Mutations in a nanobody designed against a RidA family protein

The binder covers a mostly helical surface of a RidA family protein from Bacteroidota, where glutamates and lysines lie among aromatic and aliphatic side chains. All structures and binding outcomes described here come from computational prediction and have not been measured.

Target sequence: MRTNWSSNTKLEKDFGFSRAVQIGNTLEVSGTSALEGTKIIGIGDITLQTEYIIKKIEFTLEEAGFSLADVVRTRIFIKDISKWEEVAQVHSYLFGTVMPASTLVEVSNLIHPDLLLEIEAQAVKENT

Starting nanobody sequence: EVQLVESGGGLVQAGGSLRLSCAASGSISNIRIMGWYRQAPGKQRVVVASIFSNGSTEYSNSVKGRFTISRDNAKNTVYLQMNSLKPEDTAVYYCWLYINPRNTYWGQGTQVTVSS

Backbone model:
């Protein structure tokens, strides 16, 4: 069974995407950035943006009945690769016992100049 | 060393209110995230609300509009005001403090029971 989880944002409607998509025991979490509505959180502070993003992902997972422990993959899109260690420290804490497959790569731009990174995640539950 | 002291749980009728508090003792500064999690019987511990050092908040959809998280940095205390309580809010509530990636602390938990 497929479930499209929504945050009911105009952007989701206008560009035709969901906060997350669930099929059976799998959940695909859309790229998440440090936005609270239209407000950018942690301008100039990549550590705070990473913390905020991962907490938003955690709330998304919870809504669909998943947890951070179910995450099998993260992909991290960073504007400035020289800041990778700051992102890695936050990721290591939250996923260090989970050990998801992960990608971290530099991108030219994100949708807003004050967004420093974006993260997407995949989760899978091992229930019977 | 940091110790967390939770209070404010208890038994309440549906529609009622409770205010949880969690005070951190010890010498700490720069708490980056404070939060509340809950664990209902037979379920996983899940996030309820978080508040960041800049004052930004996040809530699970199940509690939006009913619960309010706040923090008092001078007292190193986080609060959860829980209004319009429902039986499905029954759980053990845990506070959580995140100082940095290597320094996080959990409270012992406080029971909240909402009767119909």
């Amino acid at each position: 069974m497929r479930t499209n989880w929504s945050s009911n944002t105009k952007l989701e409607k206008d560009f035709g995407f969901s906060r997350a998509v669930q099929i059976g025991n799998t959940l695909e979490v859309s790229g998440t950035s440090a936005l609270e509505g239209t407000k950018i959180i942690g301008i100039g502070d990549i550590t705070l943006q990473t913390e905020y993003i991962i907490k938003k992902i955690e709330f998304t997972l919870e809504e669909a009945g998943f947890s951070l422990a179910d995450v099998v993959r993260t992909r991290i899109f960073i504007k400035d690769i020289s800041k990778w260690e700051e992102v890695a420290q936050v990721h290591s804490y939250l996923f260090g016992t989970v050990m998801p497959a992960s990608t971290l790569v530099e991108v030219s731009n994100l949708i807003h100049p004050d967004l420093l990174l974006e993260i997407e995640a995949q989760a899978v539950k091992e229930n019977t | 060393e940091v110790q967390l002291v939770e209070s404010g749980g208890g038994l309440v009728q549906a529609g009622g209110s409770l205010r949880l508090s969690c005070a951190a003792s010890g010498s700490i500064s720069n708490i980056r995230i404070m939060g509340w999690y809950r664990q209902a019987p037979g379920k996983q511990r899940v996030v309820v609300a978080s508040i960041f050092s800049n004052g930004s908040t996040e809530y699970s959809n199940s509690v939006k509009g009913r619960f309010t998280i706040s923090r008092d940095n001078a007292k190193n205390t986080v609060y959860l005001q829980m209004n319009s309580l429902k039986p499905e809010d029954t759980a053990v509530y845990y506070c959580w403090l995140y100082i940095n990636p290597r320094n996080t602390y959990w409270g012992q938990g406080t029971q909240v029971t909402v009767s119909s």

Residues are numbered sequentially along each chain, without an antibody numbering scheme. At the start, the binder's CDR1 meets target Glu51, while its CDR2 and nearby framework lie along the stretch from target Leu48 to Glu63. CDR3 reaches from target Glu51 and Lys55 across to Tyr93. Every mutation is in the binder, and each mutant is built on and compared with the running best, initially the starting design.

F52P, in CDR2, is predicted to be strongly deleterious. Binder Phe52 rests against target Leu48, Tyr52 and Lys55, whereas the proline mutant cannot be placed reliably on the target. Proline lacks the reach of a phenyl ring and constrains the backbone, and either difference could account for the loss.

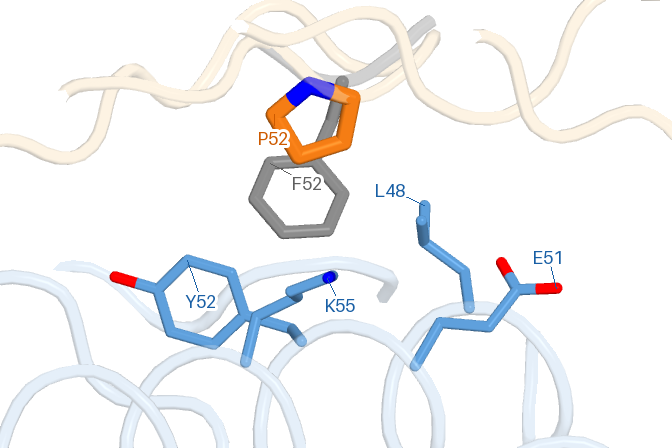
F52P overlaid on the earlier design's pose near target Leu48, Glu51, Tyr52 and Lys55, with the old side chain in gray, the new one in orange and target residues in blue. Throughout, dashed lines are the polar contacts of just the one model drawn; a bond that most other predictions lack is treated as absent in the text.

E58T, also in CDR2, is expected to hurt. Binder Glu58 forms a hydrogen bond with target Tyr52 and lies against target Phe59. The mutant's binding mode is uncertain, but the short, β-branched threonine may be unable to reach as far across this part of the helix.

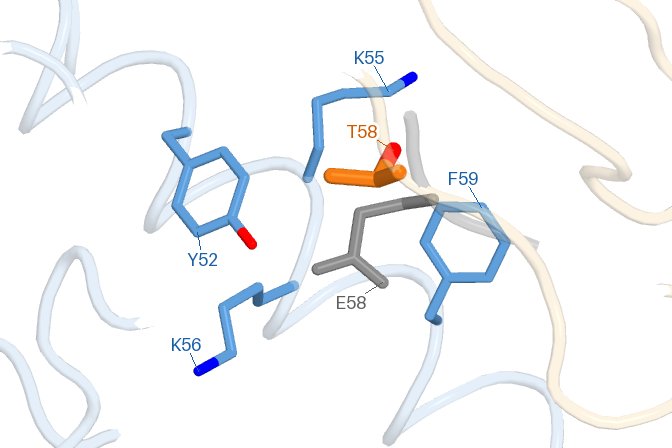
E58T with target Tyr52, Lys55, Lys56 and Phe59.

The CDR1 mutation R32K is predicted to be deleterious. Binder Arg32 leans on target Glu51 and forms a salt bridge with it, and with lysine the model finds no convincing pose. Because both residues are positive, the result suggests that the length or hydrogen-bonding geometry of arginine matters in addition to its charge.

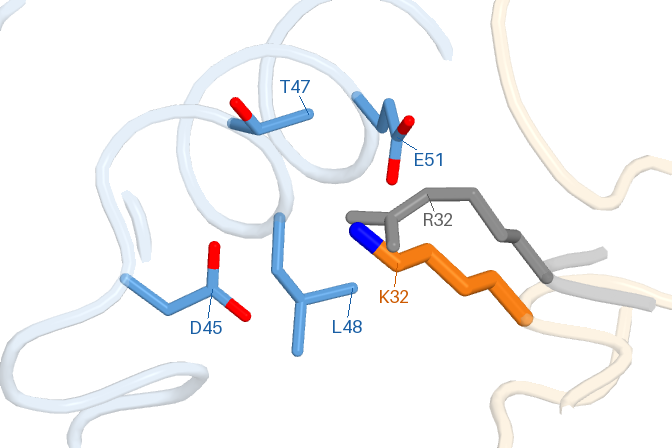
R32K with target Asp45, Thr47, Leu48 and Glu51.

F52Y is expected to hurt binding. It adds only a hydroxyl to the ring that sits among target Leu48, Tyr52 and Lys55, yet the complex is no longer modelled with confidence. The site may have no room for that group, or no partner to compensate for its removal from water.

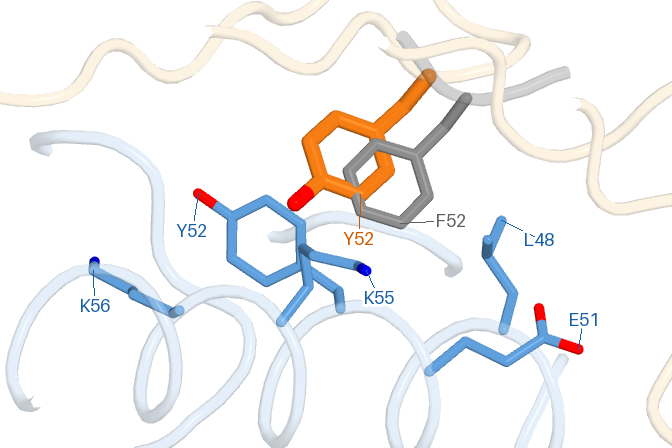
F52Y with target Leu48, Glu51, Tyr52, Lys55 and Lys56.

T104D, in CDR3, is predicted to be strongly beneficial. Binder Thr104 already touches target Tyr93 and hydrogen-bonds to it, and aspartate keeps both interactions while adding a hydrogen bond involving the backbone. In the binder's framework, Val47 gains contact with target Glu62 and Ser60 forms a hydrogen bond to it. A carboxylate is a good acceptor for a tyrosine hydroxyl, although the distant changes suggest that a small shift of the whole binder also contributes. This mutant becomes the running best.

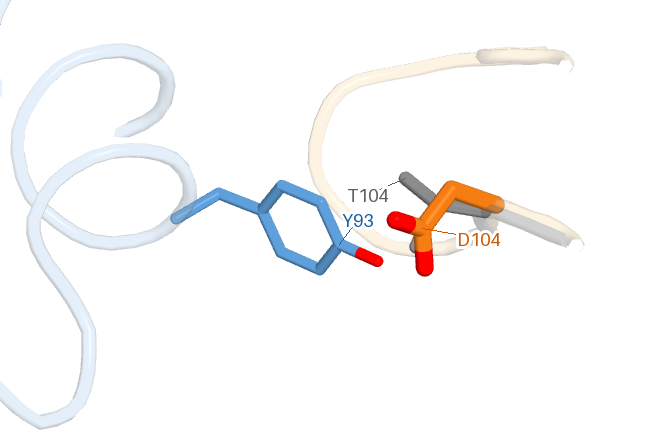
T104D with target Tyr93.

Together, R32K and D104E are predicted to be strongly deleterious. They alter both the salt bridge to target Glu51 and the hydrogen bonds to target Tyr93, and no dependable pose results. Glutamate may be too long to reproduce the geometry of aspartate, but R32K was unfavorable by itself, so the effect of D104E is unresolved.

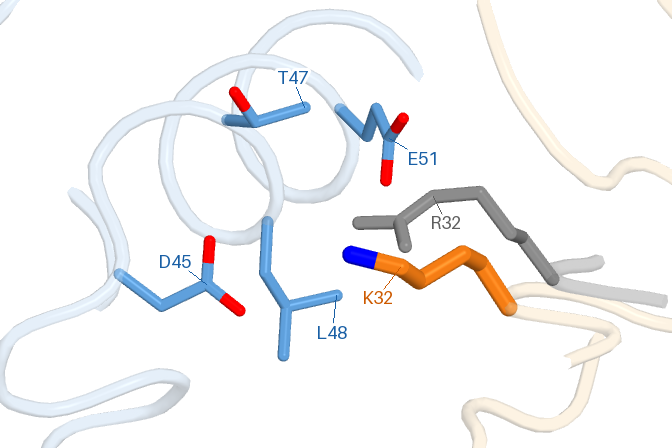
The R32K mutation of the R32K/D104E mutant, with target Asp45, Thr47, Leu48 and Glu51.

The CDR3 pair N100I and R102E is expected to help. Binder Asn100 only grazes target Tyr93, and isoleucine grazes both Tyr93 and Glu51. At binder position 102, arginine brushes target Gln89 and Tyr93, and glutamate brushes just the tyrosine. Elsewhere, binder Asn54, Ser56 and Ser60 settle against target Leu48, Ile41 and Phe59, respectively, while hydrogen bonds from binder Ser56, Ser60 and Tyr98 to target Glu36, Glu62 and Glu51 disappear. The faint local contacts do not explain the gain, and neither mutation can be credited alone. Both are carried forward in the running best.

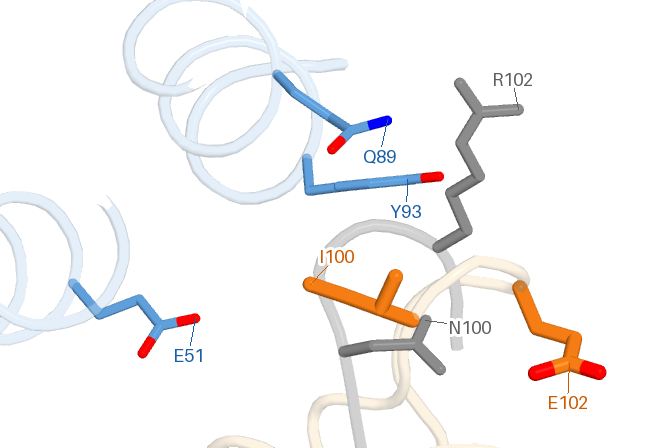
N100I and R102E with target Glu51, Gln89 and Tyr93.

R32Y is expected to hurt substantially. Tyrosine cannot replace the salt bridge between binder Arg32 and target Glu51, and the position of the mutant on the target is poorly defined. Taken with the lysine result, this points to a specific preference for a guanidinium group beside that glutamate.

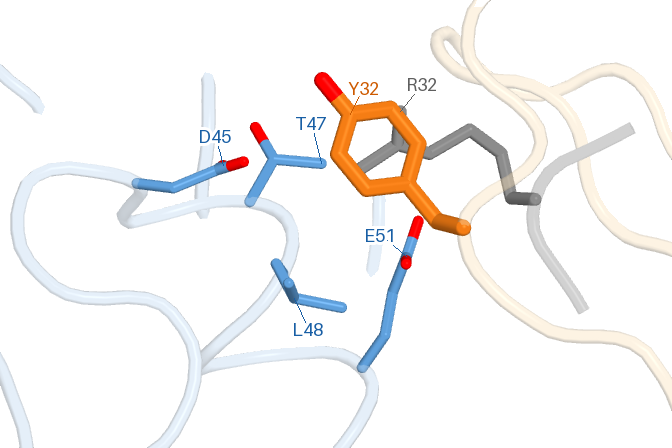
R32Y with target Asp45, Thr47, Leu48 and Glu51.

W96Y, at the base of CDR3, is predicted to be deleterious. In the running best, binder Trp96 spans target Lys55 and Leu94, while tyrosine retains only the lysine contact. The larger indole probably helps by covering nonpolar surface on both of these helical segments at once.

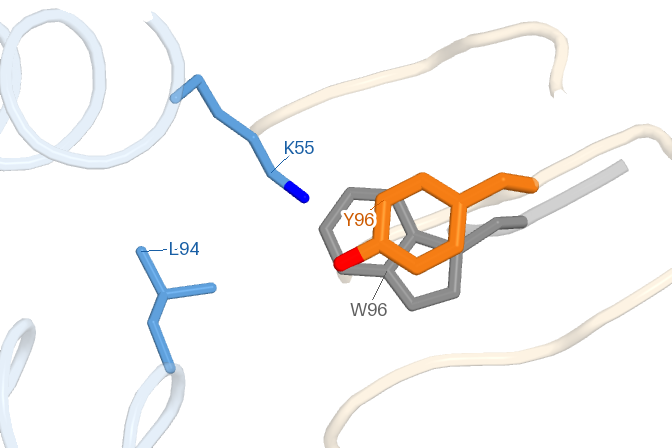
W96Y with target Lys55 and Leu94.

The combination of F52M and E58Y is predicted to be strongly deleterious. At binder position 52, methionine keeps target Tyr52 and Lys55 and picks up Glu51, but loses Leu48. Binder Glu58 at this stage lies against target Lys56 and Phe59, and tyrosine extends that contact to Lys55 and Tyr52, with a hydrogen bond to the latter. Binder Ser56 also exchanges target Ile41 for Tyr52. The added contacts bring no net predicted benefit, perhaps because the phenyl ring against target Leu48 is worth more, although the two mutations cannot be separated.

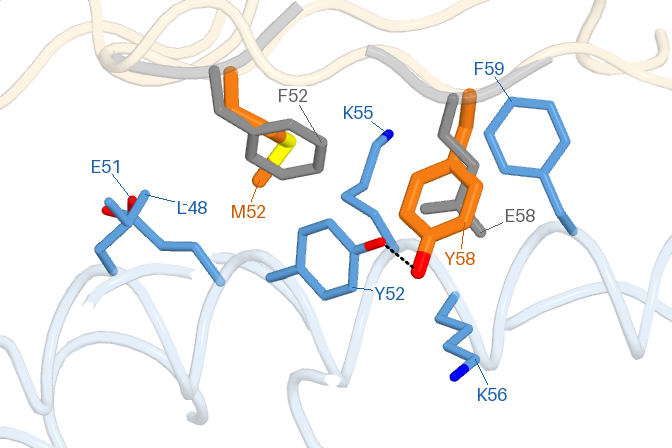
F52M and E58Y with target Leu48, Glu51, Tyr52, Lys55, Lys56 and Phe59.

E58L is predicted to be beneficial. Leucine preserves the glutamate's contacts with target Lys56 and Phe59 and also nestles against target Tyr52 and Lys55. Aromatic rings and the hydrocarbon stems of lysines make this patch more hydrophobic than its charges imply. Leucine plausibly fills it better than the shorter threonine, without the cost of partly burying a carboxylate. The mutation joins the running best.

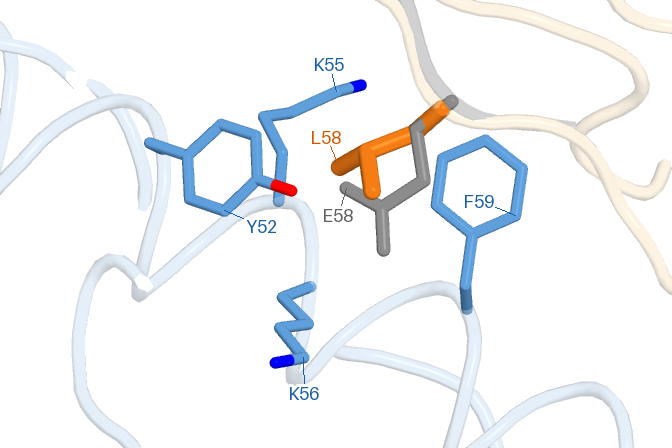
E58L with target Tyr52, Lys55, Lys56 and Phe59.

Y98H, in CDR3, is predicted to be neutral. Binder Tyr98 touches target Glu51 and Tyr93, whereas histidine keeps Tyr93 and trades Glu51 for Leu94. The two arrangements appear roughly equivalent, suggesting that either ring can occupy this space. The running best retains tyrosine.

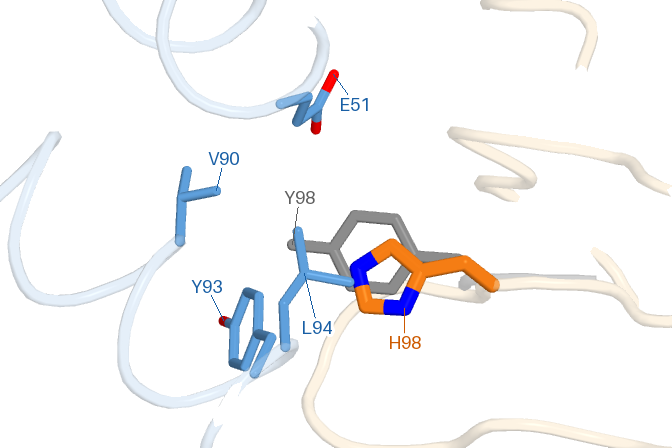
Y98H with target Glu51, Val90, Tyr93 and Leu94.

E102D is expected to make little difference. Binder Glu102 rests on target Tyr93 in the running best, and the shorter aspartate only skims it. That contact therefore seems to contribute little, and the mutation is not kept.

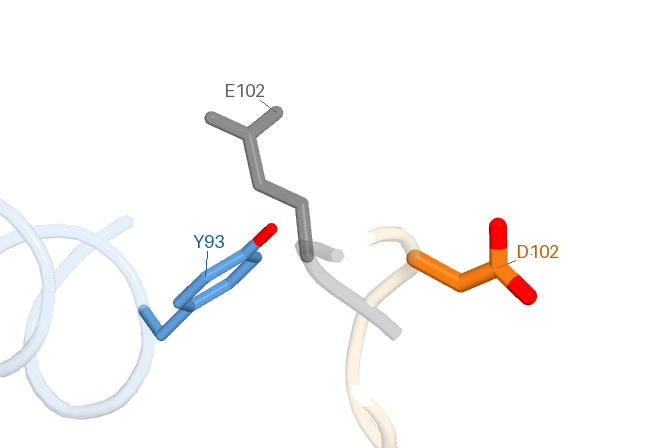
E102D with target Tyr93.

For E102L, the predicted effect is neutral. Leucine lies against target Tyr93 much as glutamate does, but carries no charge. With the aspartate result, this implies that neither a negative charge nor an exact length is required at binder position 102. Glutamate stays in place.

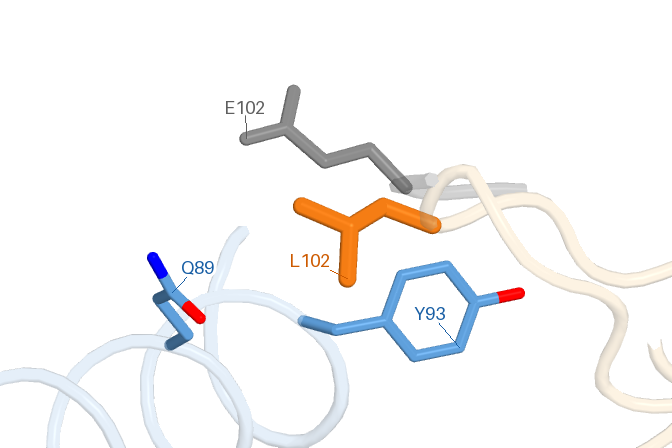
E102L with target Gln89 and Tyr93.

I100M is expected neither to help nor to hurt. Binder Ile100 has only marginal contact with target Tyr93, and the longer, more flexible methionine reaches target Gln89 instead. Both contacts are probably too peripheral to matter much, and the running best is unchanged.

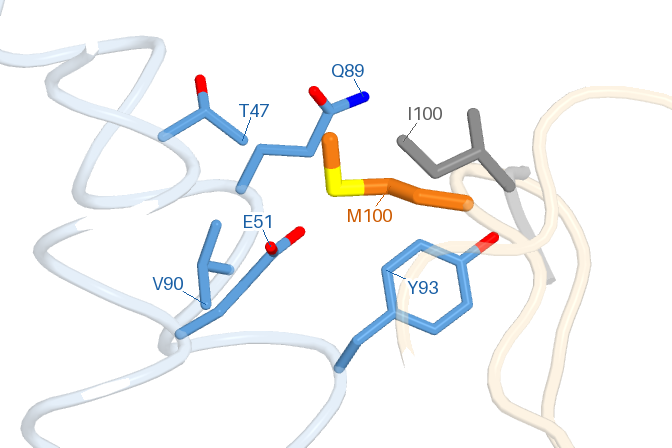
I100M with target Thr47, Glu51, Gln89, Val90 and Tyr93.

Pairing F52W with L58F is predicted to be strongly deleterious. Binder Phe52 lies against target Leu48, Glu51, Tyr52 and Lys55, and binder Leu58 shares the last two of these while also covering Lys56 and Phe59. The mutant has no well-supported pose. Enlarging both side chains may overcrowd their shared stretch of helix, though either mutation could be responsible.

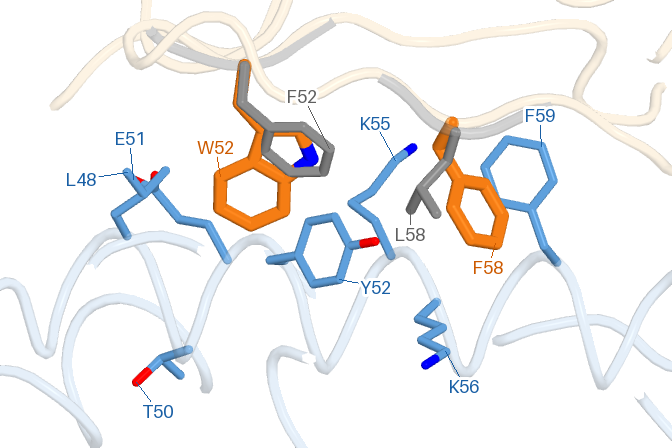
F52W and L58F overlaid on the earlier design's pose near target Leu48, Thr50, Glu51, Tyr52, Lys55, Lys56 and Phe59.

The best design overall carries E58L, N100I, R102E and T104D. It is predicted to be a large improvement on the start, and its interface is modelled with confidence.

Final nanobody sequence: EVQLVESGGGLVQAGGSLRLSCAASGSISNIRIMGWYRQAPGKQRVVVASIFSNGSTLYSNSVKGRFTISRDNAKNTVYLQMNSLKPEDTAVYYCWLYIIPENDYWGQGTQVTVSS

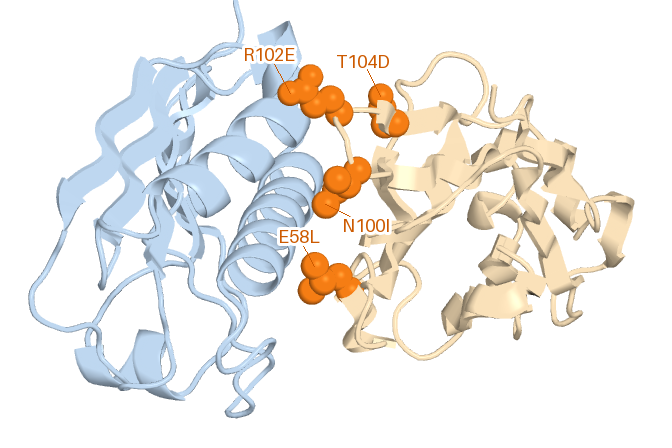
The final complex, with the target in pale blue, the binder in pale orange and side chains that differ from the start as orange spheres.

Against this target, the predictions favor a binder that covers the nonpolar surface formed by target Leu48, Tyr52, Lys55, Lys56 and Phe59 with closely fitting hydrophobic side chains. These are phenylalanine at binder position 52 and leucine at 58, with tryptophan at 96 bridging target Lys55 and Leu94. Arginine is preferred at binder position 32 for its salt bridge to target Glu51. The framework adds contacts that were not varied, including hydrogen bonds from binder Tyr37 to target Lys55 and Glu58, and from binder Asn61 to target Glu63.

Near target Tyr93, the predictions favor aspartate over threonine at binder position 104. Its hydrogen bonds are absent from the final model, however, where binder Tyr98, Pro101 and Glu102 engage that tyrosine, so its benefit may be partly indirect. This part of CDR3 otherwise appears tolerant, accepting tyrosine or histidine at 98, isoleucine or methionine at 100, and glutamate, aspartate or leucine at 102.

The predictions argue against lysine or tyrosine at binder position 32, proline or tyrosine at 52, threonine at 58 and tyrosine at 96. The pairings of Met52 with Tyr58 and Trp52 with Phe58 in the binder are also disfavored, as is Lys32 with Glu104. Around the central helix, side-chain shape appears to matter more than added bulk or a longer list of contacts.